The target is a bacterial glutathione peroxidase.

Target sequence: MRFLLGTLFLLITFTSVSASNLFELTAPDIDGSKLPLEVFHGKVVMVVNTASRCGFTPQYKGMEEIYQKYQDQGFVVLGFPSNDFNQEFSSNEKIKEFCEGFRISFPLFASASVKGPEKQPVFNFLTNSSPHKAMQGDVRWNFEKFLVDRQGKVIARYPSAVPPTHPQIVNEIKKLL

Starting binder sequence: QEEAEEIEEEFDRLMEELQEVEDELYDGREDQDDEEQAELKREAGELMEELLALYDEYMEVVEQ

The predicted pose of the binder on its target:
Amino acid sequence: MRFLLGTLFLLITFTSVSASNLFELTAPDIDGSKLPLEVFHGKVVMVVNTASRCGFTPQYKGMEEIYQKYQDQGFVVLGFPSNDFNQEFSSNEKIKEFCEGFRISFPLFASASVKGPEKQPVFNFLTNSSPHKAMQGDVRWNFEKFLVDRQGKVIARYPSAVPPTHPQIVNEIKKLL
Amino acid sequence: QEEAEEIEEEFDRLMEELQEVEDELYDGREDQDDEEQAELKREAGELMEELLALYDEYMEVVEQ
């Protein structure tokens, strides 16, 4: 009786656990501490990929302005610096010092990739969870804006050229508040 | 609609021009004199204003 040794080929499927909302994620803050985004649960969130040496860098002022105006109603801005477009400092300490010059009071995160295969989990979520396929895909420049509702679902995405104080953005924030 | 698609194509074209101007400005700034930097900054500012105007036009088209 010949026993056929069948080679059991175990297919190891890598199932990446996809976040169903923003608040399931954790990201390192600008000081390197792991920050669970659950601390922002129940707030309307604007997420912005940022850079210190971009023509759109003056938008930091508008980001702080809307943060100050709406924070008491449950709004927060989260800044995610990146050097993916070659317009950021190489150290988080320099980024933090630069942002202090704008008097930024909203949370800043550690610089990391926001596009490509190595993009950080927050941007993988944002760019794959946009409500329309035309809004999906990697960020194309610095200062793209994403609006996220109080349950952590992506509601809207705005290109770099649209300032954070634009009526379209402000009206959507008000609807979500 | 064809009008919205034409605006999208122009927006994308101007975005590419802005990115090229910005790359030249910030990658090459140590080799530029003050006049070259001022010209590139003016060009970038004009493109940013045009891009915003195209976005506003696009939103008027798609909201009707």

All structures and binding outcomes here are computational predictions, and none has been measured.

The first mutant combined E22T, D27E and L52G, and the modelled interface deteriorated sharply, leaving no reliable binding pose. In the starting binder, Glu22 hydrogen-bonded to the target's Gly55 backbone and Gln87 and rested against Trp141, while Leu52 covered the target's Pro163. Threonine may have been too short for that network, and glycine both removes a hydrophobic side chain and weakens a helix. The starting binder remained the working design.

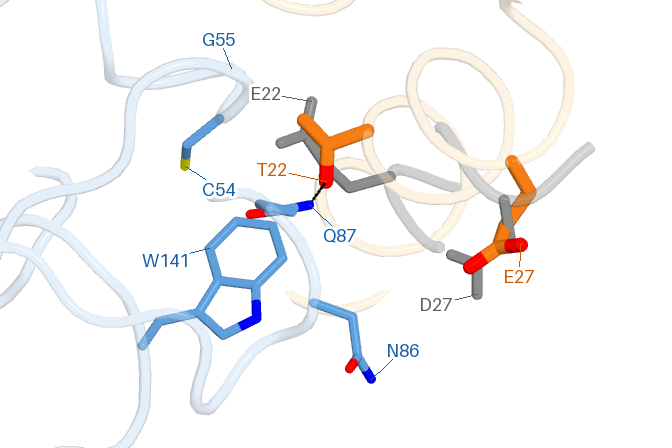
E22T and D27E near the target's Gly55, Asn86, Gln87 and Trp141, with old side chains in gray, new ones in orange and target residues in blue. These views use one predicted model apiece and draw its polar contacts as dashes; only those that persist from model to model count as bonds in the text.

L18V, E22F, Y26D and E63H together were predicted to destabilize the complex severely, with no convincing pose. All four positions had touched the target: Leu18 at Phe56, Glu22 through its hydrogen bonds, Tyr26 at Arg53 and Cys54, and Glu63 at Gln168. Smaller side chains at 18 and 26, or a nonpolar ring at 22, could each have been costly.

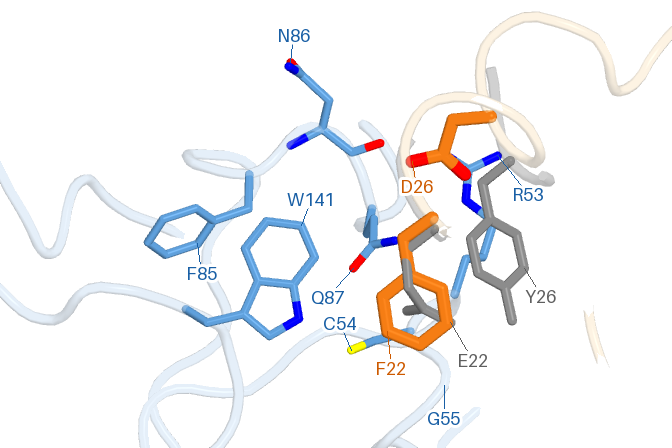
E22F and Y26D, overlaid on the earlier pose, near the target's Arg53, Cys54, Gly55, Gln87 and Trp141.

With L18F alone, the modelled interface improved. Leucine at this site in the binder's first helix had touched only the target's Phe56, whereas phenylalanine reached Trp141 as well. The larger ring probably suited these aromatic neighbours better. Elsewhere, the binder's Tyr55 gained contact with the target's Gln168, and Leu51 drew away from the target's Ala161. This became the working design.

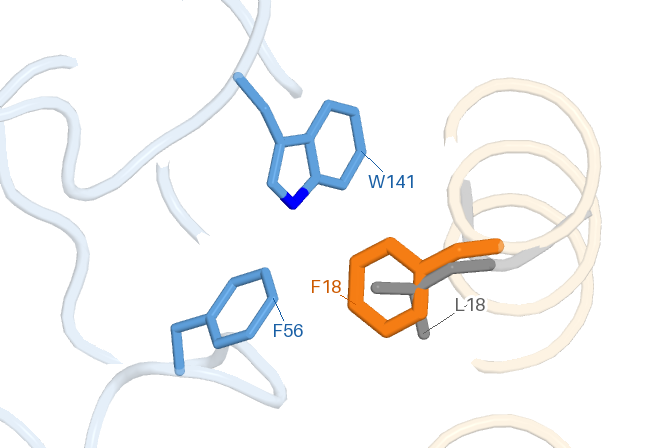
L18F beside the target's Phe56 and Trp141.

Adding M15F, E22D and D27Q left predicted stability essentially unchanged. Phe15 extended methionine's contact with the target's Trp141 to Arg140 and Ser160. Asp22 kept glutamate's partners and added hydrogen bonds to the target's Trp141 and Gln87, while Gln27 only grazed its Phe85 and Asn86. The contacts do not explain why these additions brought no gain, and the mutations were not kept.

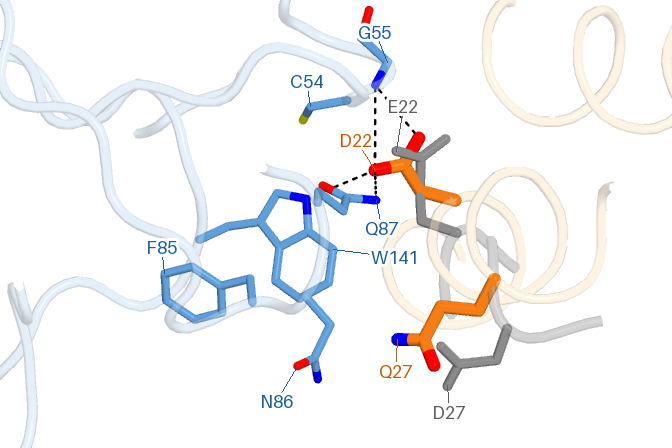
E22D and D27Q near the target's Gly55, Phe85, Asn86, Gln87 and Trp141.

The modelled interface deteriorated greatly under D12E, E22R, D23N and Y55W, and the binder could not be placed reliably. Asp12 had formed a salt bridge with the target's Arg140, and Tyr55, in the second helix, had lain against the target's Pro159, Val162, His166 and Gln168. Tryptophan might have crowded that patch, or arginine might have disrupted the hydrogen bonds at position 22.

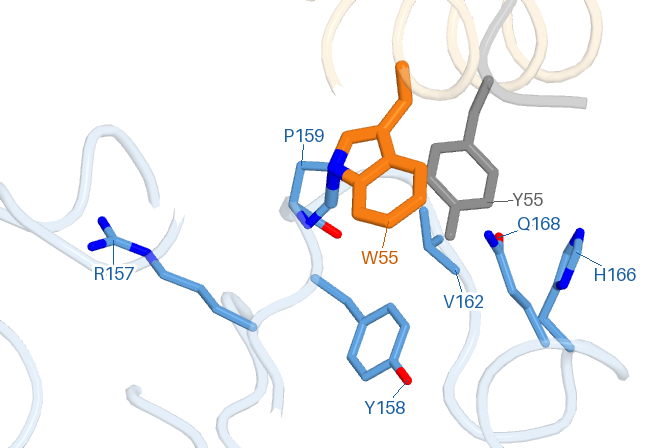
Y55W among the target's Pro159, Val162, His166 and Gln168.

A mutant carrying L52Y, M59F and E63T was predicted to destabilize the complex. Tyr52 added the target's Phe56 and Ala161 to leucine's contact with Pro163, and Phe59 touched the target's His166 as well as Gln168. Thr63, however, lost glutamate's hydrogen bond to Gln168. That loss or a strained fit of the rings may have outweighed the extra contact, and the working design stood.

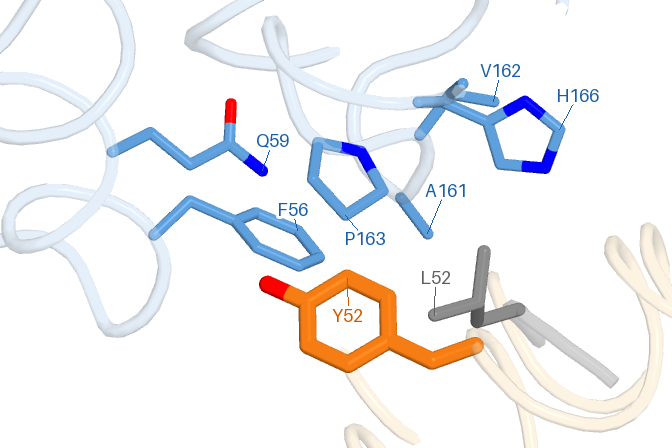
L52Y near the target's Phe56, Ala161 and Pro163.

Next came D12W, E22F and M48V, a set predicted to be strongly destabilizing that gave no trustworthy pose. Tryptophan cannot form Asp12's salt bridge with the target's Arg140, and phenylalanine cannot supply Glu22's side-chain hydrogen bonds. Valine also has less reach than Met48, which had covered the target's Gly55 and Phe56. Any of these could have contributed.

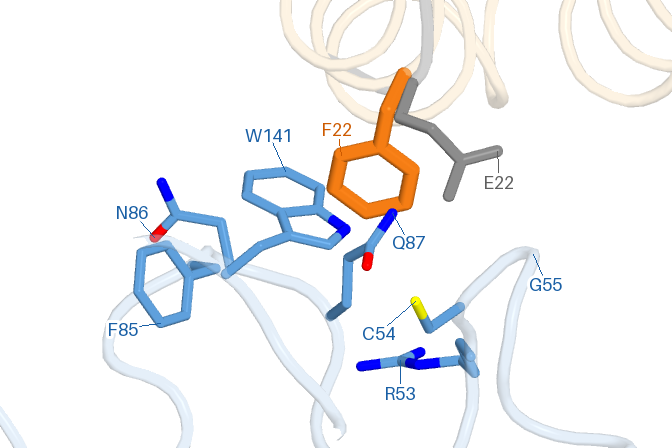
E22F, overlaid on the earlier pose, near the target's Cys54, Gly55, Gln87 and Trp141.

When D12N, E22Y, Y26F and Y55F were introduced, the modelled interface deteriorated badly and the pose became uncertain. The mutations removed the binder's negative charges at 12 and 22 along with two tyrosine hydroxyls. In the working design, Tyr26 hydrogen-bonded to the target's Arg53, so even the modest change to phenylalanine may have mattered.

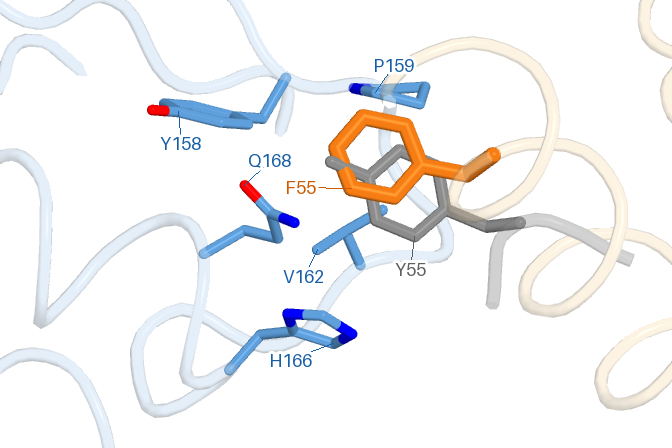
Y55F beside the target's Pro159, Val162, His166 and Gln168.

The combination of E22D, D23S and A44E was predicted to stabilize the complex. Asp22 kept the hydrogen bonds to the target's Gly55 backbone and Gln87, added more to Trp141 and Gln87, and touched Cys54. Ser23 and Glu44 only brushed the target. The binder's Tyr26 gained contact with the target's Cys54 and Gly55, and Leu51 returned to the target's Ala161, although Phe18 lost touch with Trp141.

The shorter acid may have allowed a closer fit, but E22D had already appeared in a neutral mutant, so it cannot take sole credit. All three mutations entered the working design.

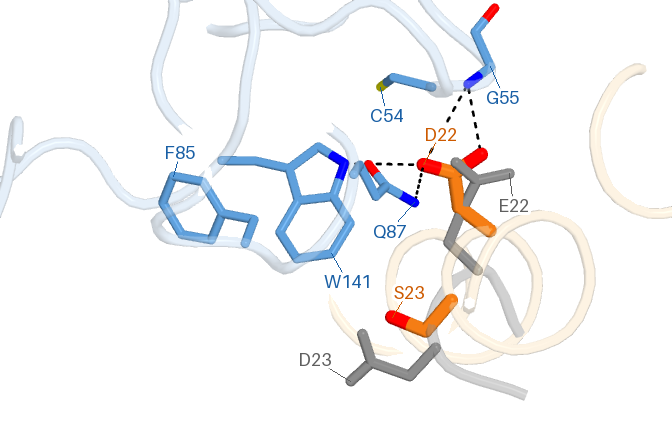
E22D and D23S near the target's Cys54, Gly55, Gln87 and Trp141.

D22E, M48L and L51Y caused a steep deterioration of the modelled interface, with no dependable pose. Glutamate at 22 had been compatible with earlier designs, which casts more suspicion on the second helix. Branched leucine may not have fitted the target's Gly55 and Phe56 as flexible Met48 did, and tyrosine may have been too bulky where Leu51 met the target's Ala161.

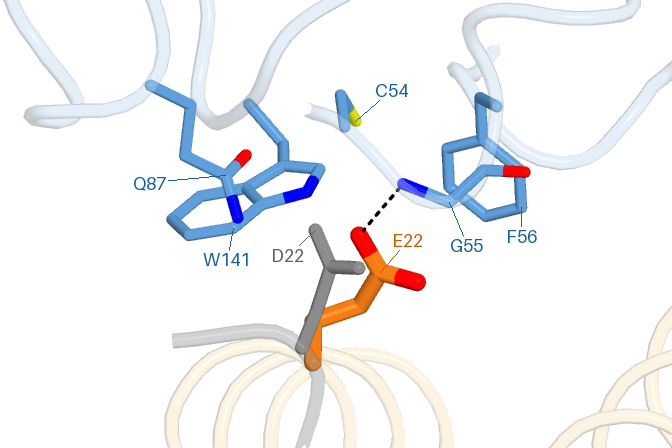
D22E near the target's Cys54, Gly55, Gln87 and Trp141.

The single mutation E30V made no appreciable difference to predicted stability. Neither glutamate nor valine at this binder loop position made lasting contact with the target, which probably explains the indifference. Glu30 was retained.

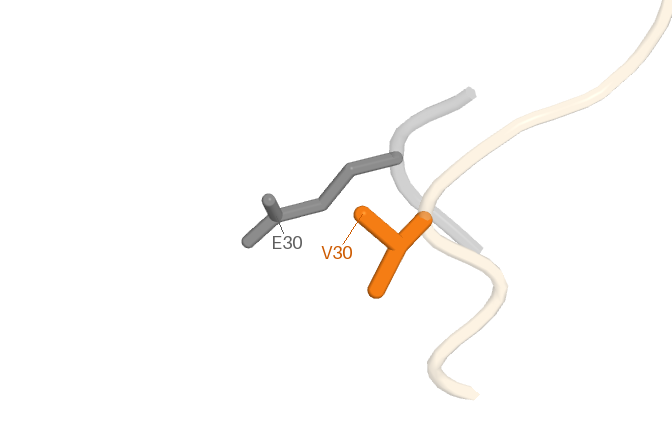
E30V, with no target residue close enough to be drawn.

The modelled interface improved with Q1N, M15F, D27Q and Q32L. Phe15 again spread from the target's Trp141 to Arg140 and Ser160. Where Asp27 had made no stable contact, Gln27 hydrogen-bonded to the target's Phe85 backbone and Gln87 and lay against Asn86. The binder's Asp22 gave up its backbone hydrogen bond to Gln87, and positions 1 and 32 stayed clear of the target.

M15F and D27Q had earlier been part of a neutral mutant in which Gln27 hardly reached the target, so their value may depend on the surrounding sequence. All four mutations were carried forward.

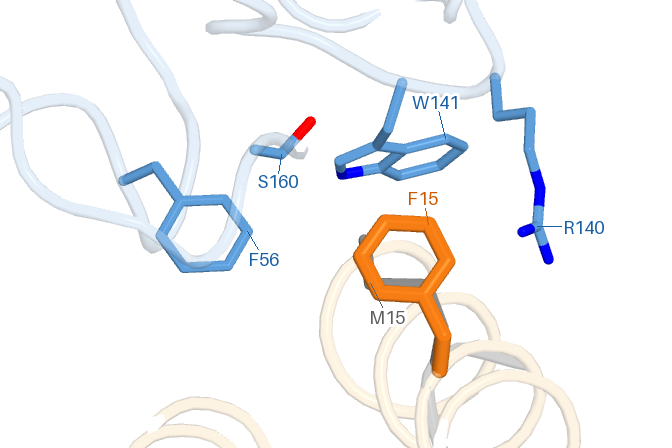
M15F near the target's Phe56, Arg140, Trp141 and Ser160.

On its own, D56W was predicted to destabilize the complex. The binder's Asp56 had hydrogen-bonded to the target's His166, and tryptophan both kept a hydrogen bond and leaned against the histidine. Those contacts do not account for the decline, though a small acid may simply suit this site better than a large neutral ring. Asp56 stayed.

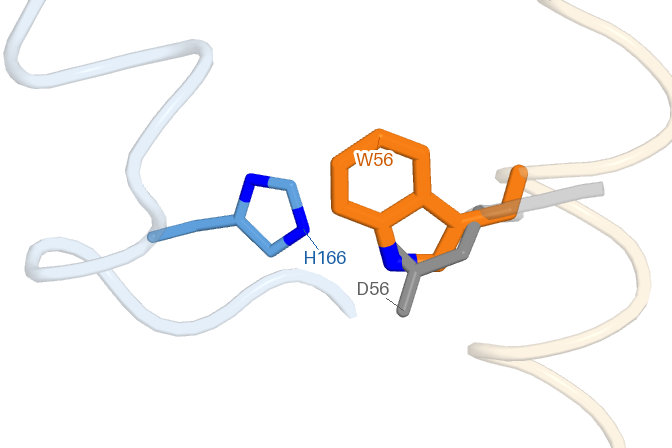
D56W beside the target's His166.

D22Y, S23L, Y26L and Y55T were together predicted to destabilize the complex heavily, and no credible pose emerged. Tyrosine replaced the compact Asp22 that had bonded to the target's Gly55, Gln87 and Trp141. The binder also lost two rings: Tyr26, which spanned the target's Arg53, Cys54, Gly55 and Gln87, and Tyr55, on the patch around Pro159. Smaller side chains probably covered these surfaces poorly.

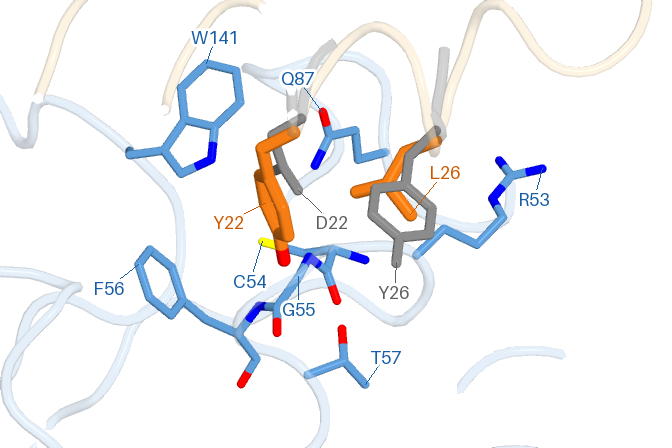
D22Y and Y26L, overlaid on the earlier pose, near the target's Arg53, Cys54, Gly55, Gln87 and Trp141.

With F18D, Y55F, M59R and E63A, the modelled interface deteriorated drastically and the binder's placement was unreliable. Aspartate put a charge where Phe18 had met the target's hydrophobic Phe56, a plausible cause. The other mutations altered Tyr55, Met59 and Glu63, all of which had touched the target's Gln168, so the blame cannot be assigned to one site.

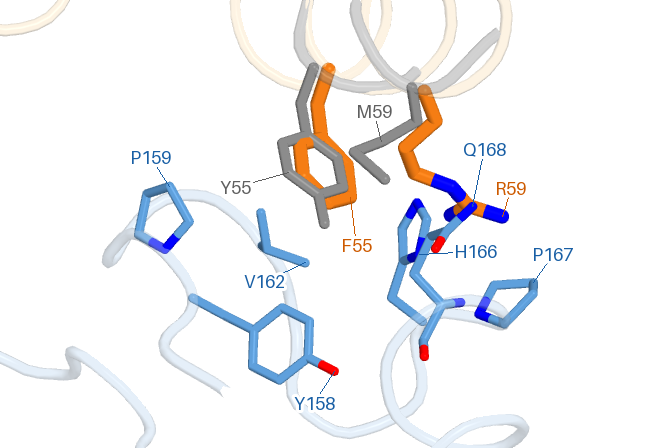
Y55F and M59R, overlaid on the earlier pose, near the target's Pro159, Val162, His166 and Gln168.

The best design overall carried Q1N, M15F, L18F, E22D, D23S, D27Q, Q32L and A44E. It was predicted to form a far more stable complex than the starting binder, with a confidently modelled interface.

Final binder sequence: NEEAEEIEEEFDRLFEEFQEVDSELYQGREDLDDEEQAELKREEGELMEELLALYDEYMEVVEQ

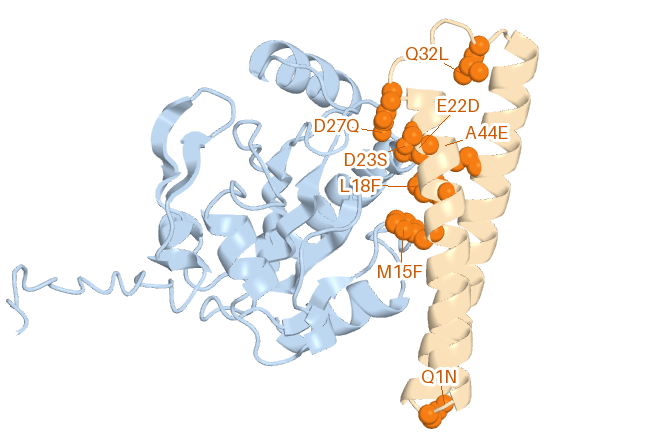
The whole final complex, with the target in pale blue, the binder in pale orange and side chains that differ from the start as orange spheres.

Against this target, the predictions favor a first helix with phenylalanine at 18 facing the target's Phe56, the only gain traced to a single mutation. Nearby, the best design had Phe15 against the target's Trp141, Phe11 on Pro159, and Asp12 and Gln19 bonded to Arg140. Position 22 appears to need an acid, aspartate in the best design, to hydrogen-bond with the target's Gly55 backbone and Gln87. Tyr26 and Gln27 extended the binder's hold on those target loops.

On the second helix, the predictions favor keeping hydrophobic Met48, Leu51, Leu52 and Met59, aromatic Tyr55, and the acids Asp56 and Glu63 opposite the target's His166 and Gln168. They argue against tryptophan at 56 and, less directly because other mutations came along, against a non-acidic residue at 22, a charge at 18, replacing either interface tyrosine, or larger rings at 51, 52 and 59. Extra contact alone did not reliably improve predicted binding.